The target is a phage tail protein from Oscillospiraceae, possibly a single domain of it.

Target sequence: MVSITVGGKEYPLALTVQAFSDISDLCPGKDFDRINEINQLPTGDLAKVSIKILAALSNGAEEQRAFSDPAYEKQPLNTKELLNMPVKEYLSLCQGGILAIIAKAMGGETVEVEPAKKKEKAAK

Starting nanobody, numbered sequentially along the chain: QVQLVESGGSLVQPGGSLRLSCAASGRTFILYSIGWFRQAPGKEREFVAAINGLGTTTNYADSAKGRFTLSRDNTKNTVYLQMNSLKPDDTAVYYCAAGGSRRTNPDSFKRGYWGQGTQVTVSS

This is the structural model for those sequences.
């Protein structure tokens, strides 16, 4: 599972179709093929774009979970919270940069939701 | 952002087989399509084959179809080119290149990152 921790809280990330579309809109020419060019943005612009990408990935994971479990209450990452964090905390959050996070989400596990009837584990 | 190293080039007899590897640095490998190109002495560099970041789309030059097979292992940051039924005309320096995240057409690699090359020699 791909996730990040913000304020001691873990936020799952998923590159769903919706997240892919939202992130593509942030790429040059609205073309995901150009995703690797995001790192050429000025540092401040890169930070703002990166926060939007993190929010899109978090929303993707939350929507996926809510789709699989109607009783689940979504708890997505808040972009306002990210925009207001000290720069030092933000930089440590995106260790290796936002492209590394996207790469993990592309190749990583999606959120799995097991049927409730399978929660019980046989004791030995 | 990505550095590429080719390996596996060698001297082989006509009809033989050889597997080339393109190994990448960094944590964003899955975001790059990988292409193989070759250049024989006195000739222009020509396209051989390409595979997109997820490994779901491949593109083969006519000279490679039916003889060469691409595969991709994103857990090892490596693309493989399996070359079978080798001919003297396959003698060249083989280069790998990283382009955009999805496209596999030859032109999409022109502004990408390139490896140093590995020599393949097919002769009696």
């Amino acid at each position: 599972m791909v996730s990040i921790t913000v304020g001691g809280k873990e936020y799952p990330l998923a590159l769903t179709v919706q997240a892919f579309s939202d992130i593509s809109d942030l790429c040059p020419g609205k073309d995901f093929d150009r995703i690797n060019e995001i790192n050429q943005l000025p540092t401040g612009d890169l930070a703002k774009v990166s926060i939007k990408i993190l929010a899109a990935l978090s929303n993707g994971a939350e929507e996926q979970r809510a789709f699989s479990d109607p009783a689940y209450e979504k708890q997505p990452l808040n972009t306002k919270e990210l925009l207001n964090m000290p720069v030092k905390e933000y930089l440590s959050l995106c260790q290796g940069g936002i492209l590394a996070i996207i790469a993990k989400a592309m190749g990583g596990e999606t959120v799995e939701v097991e049927p409730a009837k399978k929660k019980e584990k046989a004791a030995k | 952002q990505v550095q590429l190293v080719e390996s596996g080039g060698s001297l082989v007899q006509p009809g033989g087989s050889l597997r080339l590897s393109c190994a990448a640095s960094g944590r964003t490998f899955i975001l790059y399509s990988i292409g193989w190109f070759r250049q024989a002495p006195g000739k222009e560099r020509e396209f051989v084959a390409a595979i997109n970041g997820l490994g779901t789309t491949t593109n083969y030059a006519d000279s490679a179809k039916g003889r060469f097979t691409l595969s991709r292992d994103n857990t090892k940051n490596t693309v493989y080119l399996q070359m079978n039924s080798l001919k003297p005309d396959d003698t060249a320096v083989y280069y790998c290149a990283a382009g955009g995240s999805r496209r596999t057409n030859p032109d999409s690699f022109k502004r990408g990152y390139w490896g140093q090359g590995t020599q393949v020699t097919v002769s009696s």

All structures here are computed, and every gain, loss or retention of binding is a prediction rather than a measurement.

## Candidate 1

The binder receives S101I, R102F and P106A in CDR3. S101 lies against target F32 and hydrogen-bonds to F32 and D33, R102 bonds to D33 through its backbone, and P106 has no lasting contact. The variant is predicted to keep about the affinity of the parent sequence, which stays in place. I101 gives up the bond to F32 but reaches target I35 and M106, while F102 meets F20 and F32. The added nonpolar contact may merely offset the lost bond.

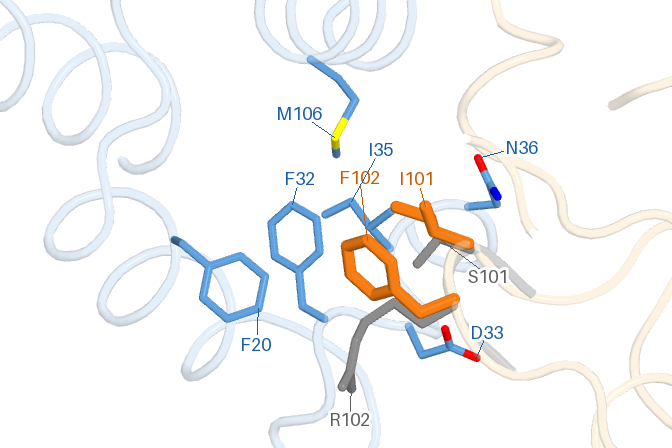
S101I and R102F near target F32, D33 and M106, with old side chains gray, new ones orange and target residues blue. Here and below, any dashes link polar atoms that lie close in one sampled model; only those that persist from model to model count as bonds in the text.

## Candidate 2

I30W and L31F enlarge two CDR1 residues. Both rest on target A103 and M106, and L31 also touches L99 and I102 and bonds to N36 through its backbone. The predicted affinity trails the parent's by far. No reliable pose emerges, perhaps because this helical surface cannot accommodate two aromatic rings.

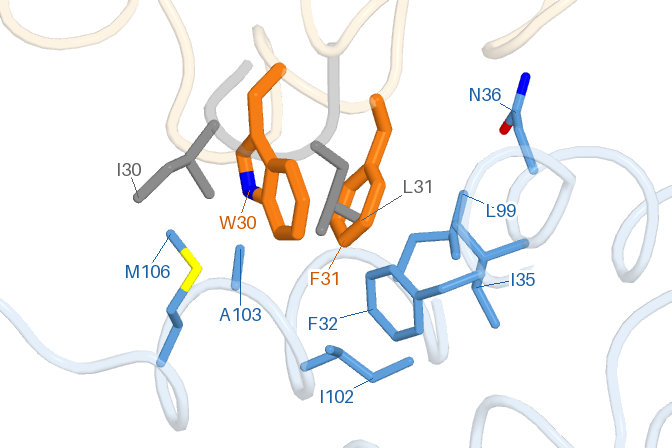
L31F and I30W beside target L99, I102, A103 and M106.

## Candidate 3

R27H and Y32F alter CDR1, where R27 grazes target G96, A100 and A103 and Y32 leans on target N36. In the model, this binder greatly underperforms the parent. It finds no dependable placement, and the modest original contacts do not explain why.

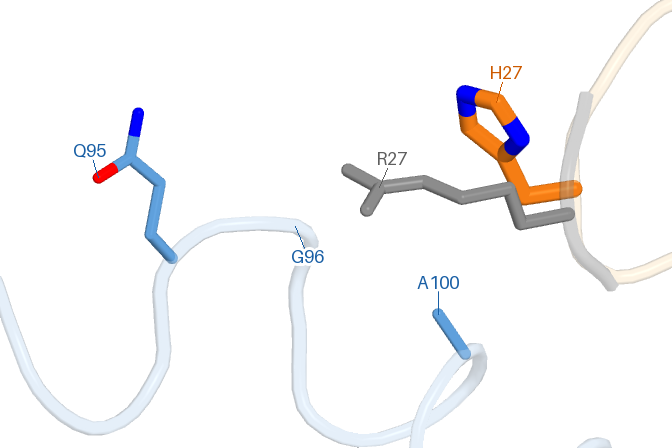
R27H near target Q95, G96 and A100.

## Candidate 4

R27K and R102L replace two arginines, one skimming the target around A100, the other bonded to D33 through its backbone. Following these substitutions, predicted binding is enhanced, and the candidate becomes the parent sequence. K27 remains peripheral, and binder L31 loses contact with target M106. L102 keeps the backbone bond and settles against target F20 and F32. Leucine plausibly suits these rings, but F102 reached them too without a net gain, and K27 may share the credit.

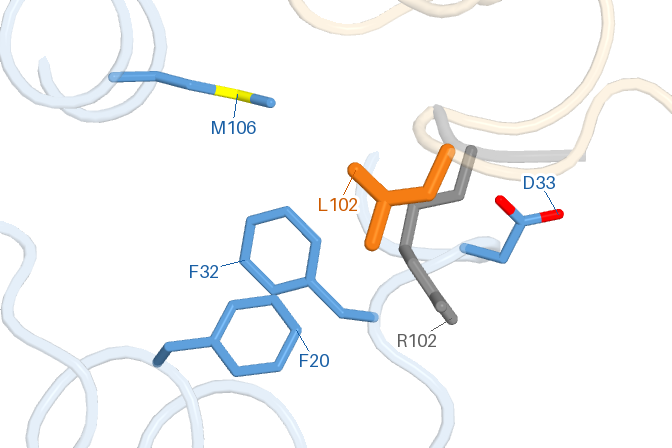
R102L beside target F20, F32 and D33.

## Candidate 5

I30V, Y32F and S101D change the residues that meet target A103 and M106, N36, and F32 and D33, respectively. The mutant's computed binding is sharply diminished. No convincing complex forms. An aspartate beside target D33 could be repelled, and Y32F, shared with candidate 3, is also suspect.

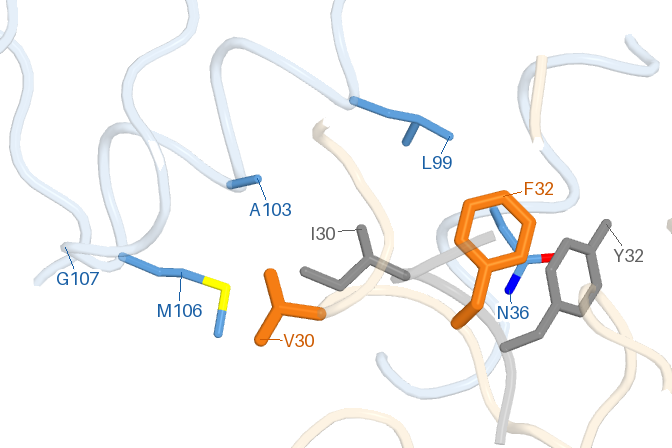
I30V and Y32F near target N36, A103 and M106.

## Candidate 6

I30V is paired with L54Y in CDR2. Both original residues touch target M106, and I30 also meets A103. Introduced together, the substitutions are predicted to impair binding. V30 and Y54 retain those partners, but the binder shifts. A shorter side chain and a bulkier one may fit less snugly around the methionine.

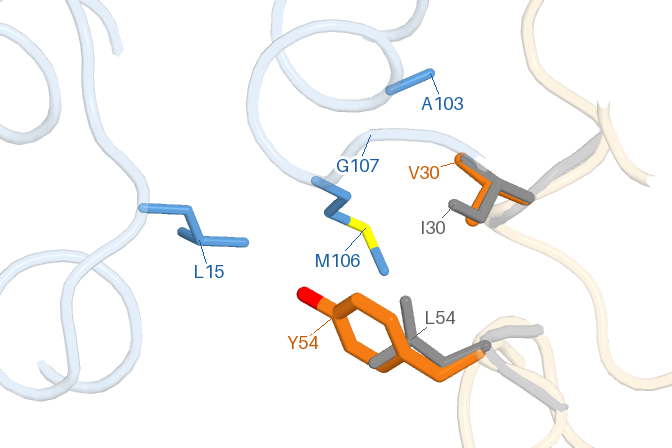
I30V and L54Y near target A103 and M106, with the old binder laid onto the new pose.

## Candidate 7

Y32L, L54F and G100T span all three CDRs. Y32 contacts target N36, L54 contacts M106, and G100 brushes D33. The variant is expected to lose affinity. It docks differently: L32 moves to target F32 and D33, F54 adds L15 and F20, and T100 still only brushes D33. These new contacts apparently fail to compensate for the original arrangement.

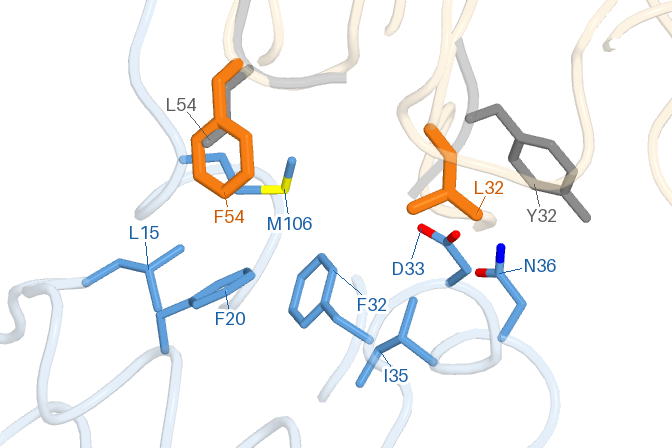
L54F and Y32L among target L15, F20, F32, D33 and M106, with the old binder laid onto the new pose.

## Candidate 8

T28I, S101I and L102I introduce three isoleucines. T28 sits on target L99 and A100, S101 bonds to F32 and D33, and L102 lies against F20 and F32. The computed affinity falls far below the parent's. No trustworthy pose results. Since I101 was accommodated in candidate 1, suspicion leans toward the other substitutions or the combination.

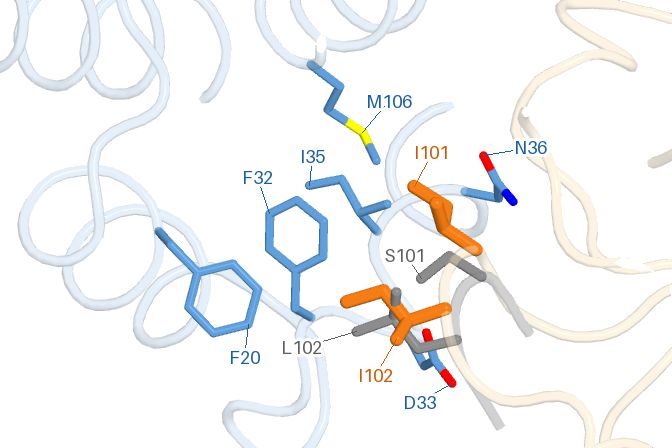
S101I and L102I near target F20, F32 and D33.

## Candidate 9

K27L, I30W and G100L add nonpolar bulk. K27 and G100 only graze the target, while I30 rests on A103 and M106. This binder is predicted to underperform the parent severely. Its position is unresolved, as with I30W in candidate 2, hinting that tryptophan is too large here, although it never appears alone.

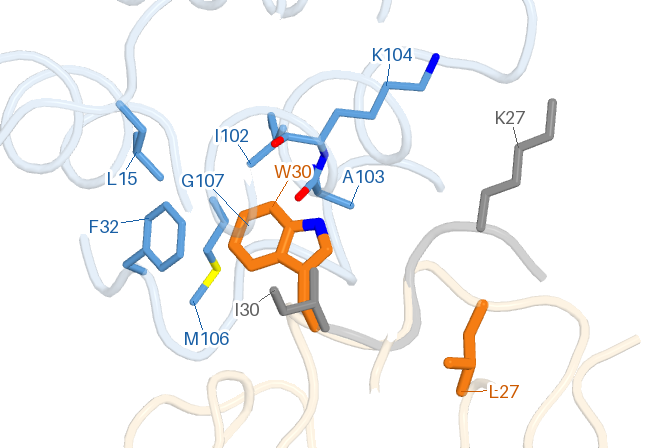
I30W and K27L near target A103, K104 and M106, with the variant laid onto the earlier design's pose.

## Candidate 10

L31H and L102N replace the leucines facing target L99, I102 and A103 on one side and F20 and F32 on the other. Following the exchange, modelled binding is greatly reduced. No credible pose remains, probably because polar groups shed water at a cost these nonpolar surfaces cannot repay.

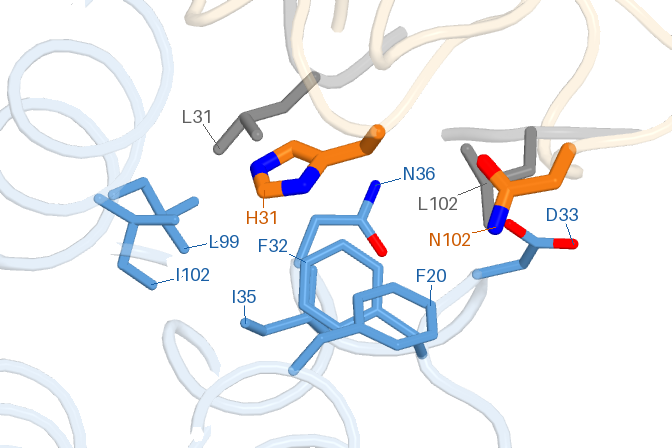
L31H and L102N near target F20, F32, L99 and I102.

## Candidate 11

S101T and R103K are conservative CDR3 substitutions. S101 hydrogen-bonds to target F32 and D33, and R103 forms salt bridges with target D31 and D33. The mutant's predicted binding is roughly preserved, and the parent is retained. T101 loses the bond to F32 and one to D33 but reaches M106, while K103 bridges only to D31. The D33 salt bridge thus seems dispensable.

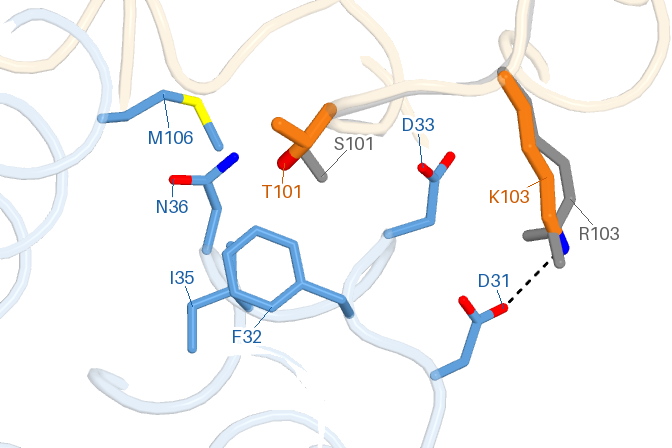
S101T and R103K beside target D31, F32, D33 and M106.

## Candidate 12

G100P and L102V flank binder S101. G100 lightly touches target D33, and L102 contacts F20 and F32. In this binder, the pair is predicted to impair binding severely. The pose shifts, and although P100 meets D33 and L31 regains M106, V102 leaves both rings. S101 also loses its bond to F32 and its backbone pairing with D33. Rigid proline and β-branched valine may distort the loop.

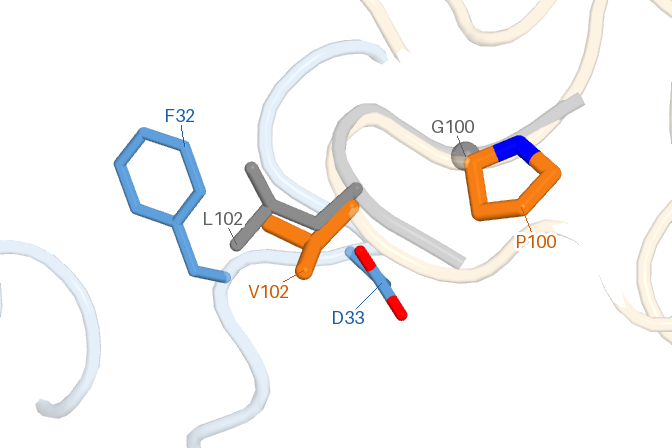
L102V and G100P beside target F32 and D33, with the old binder laid onto the new pose.

## Candidate 13

T28I and L31I alter CDR1, where T28 touches target L99 and A100 and L31 touches L99, I102 and A103. The variant is expected to lose much affinity. I28 keeps its partners, but I31 trades I102 and A103 for packing against N36. The binder shifts, I30 leaves M106, and binder T58 and Y60 reach target V113 and P115. Leucine's shape may matter as much as its hydrophobicity, though T28I could contribute.

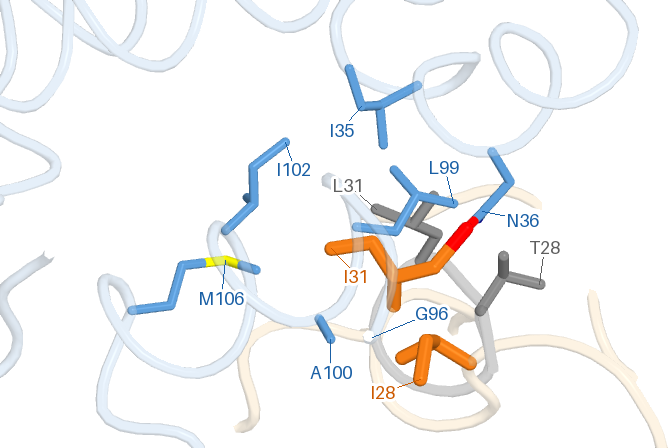
L31I and T28I near target N36, L99, A100 and I102, with the old binder laid onto the new pose.

## Candidate 14

L31A, G100D and S101G affect the leucine on the target's L99–A103 patch and two residues beside D33. The predicted affinity trails the parent's by a wide margin. The complex has no well-defined pose. Lost packing, a looser loop and a negative charge near D33 could each be responsible.

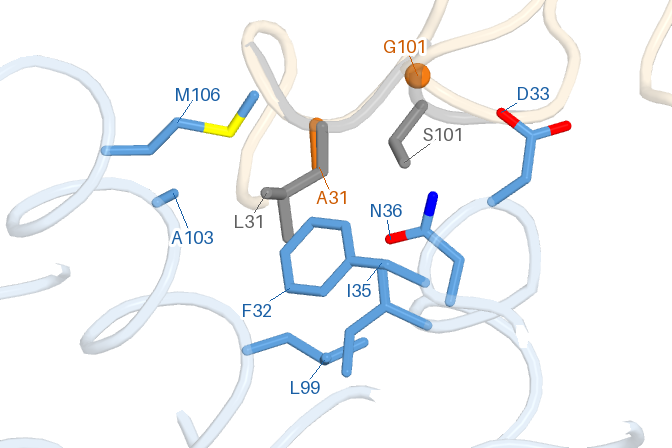
L31A and S101G near target F32, D33, L99 and A103, with the variant laid onto the earlier design's pose.

## Candidate 15

I30T and L54G shrink two residues that contact target M106. By computation, this binder underperforms the parent. T30 merely grazes A103, and G54 hardly reaches M106 or V111. As the pose shifts, binder T58 and Y60 meet target V113 and P115, and S101 stops packing against F32. Reduced nonpolar cover on M106 is a likely cause.

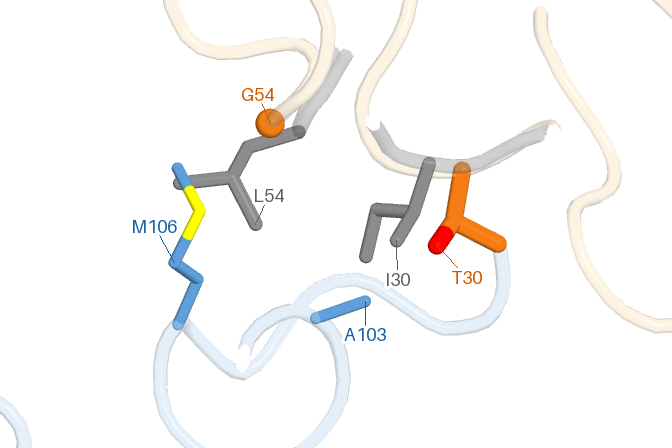
I30T and L54G near target A103 and M106, with the old binder laid onto the new pose.

## Candidate 16

G100T, S101F and R103N remodel CDR3. G100 brushes target D33, S101 bonds to F32 and D33, and R103 pairs with D31 and D33. Following these substitutions, predicted binding is enhanced, and all three are carried forward.

In a shifted pose, T100 hydrogen-bonds to D33, and F101 packs against F32, D33 and M106 while keeping the backbone bonds to D33. Binder L31 gains target I35, and the G99 backbone bonds to N36. These gains seem to outweigh the loss of both salt bridges, the serine's bond to F32 and L102's packing. No substitution can be credited alone, and T100 made no such bond in candidate 7.

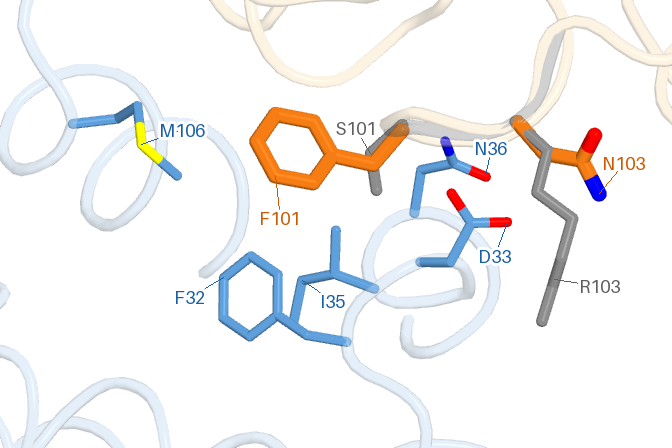
S101F and R103N near target F32, D33 and M106, with the old binder laid onto the new pose.

## What the predictions favor

The best design is candidate 16, carrying R27K, G100T, S101F, R102L and R103N. It is predicted to bind far better than the starting nanobody, with a moderately confident interface.

Final sequence: QVQLVESGGSLVQPGGSLRLSCAASGKTFILYSIGWFRQAPGKEREFVAAINGLGTTTNYADSAKGRFTLSRDNTKNTVYLQMNSLKPDDTAVYYCAAGTFLNTNPDSFKRGYWGQGTQVTVSS

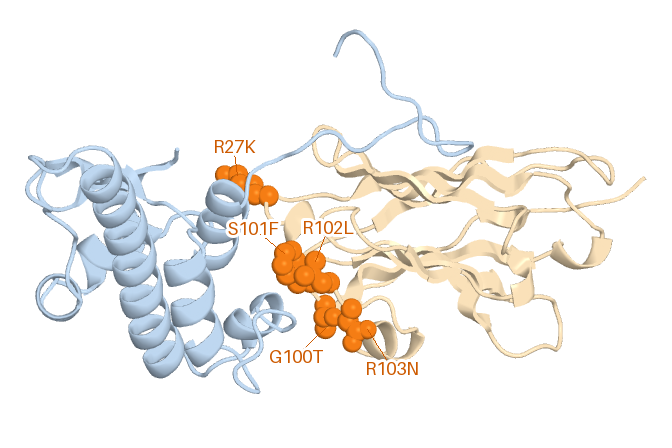
The whole final complex, with the target pale blue, the binder pale orange and side chains that differ from the start as orange spheres.

On the target's helical patch, formed by I35, L99, A100, I102, A103 and M106, the predictions favor medium-sized aliphatic side chains: binder I30, L31 and L54, with T28 and K27 at the rim. Binder Y32 stays against target N36. Every candidate altering position 28, 30, 31, 32 or 54 fares worse, though always with several substitutions at once.

At the target's F32–D33 loop, they favor backbone hydrogen bonds to D33 from binder positions 101–103, a small hydrogen-bonding threonine at 100, and phenylalanine at 101 spanning F32 and M106. Leucine is retained at 102, and salt bridges from 103 appear optional.

The features to avoid, judging from these combinations, are aromatic bulk at binder positions 30, 31 and 54, small or polar replacements on the helical patch, acidic residues beside target D33, and proline or β-branched residues at 100 and 102, respectively.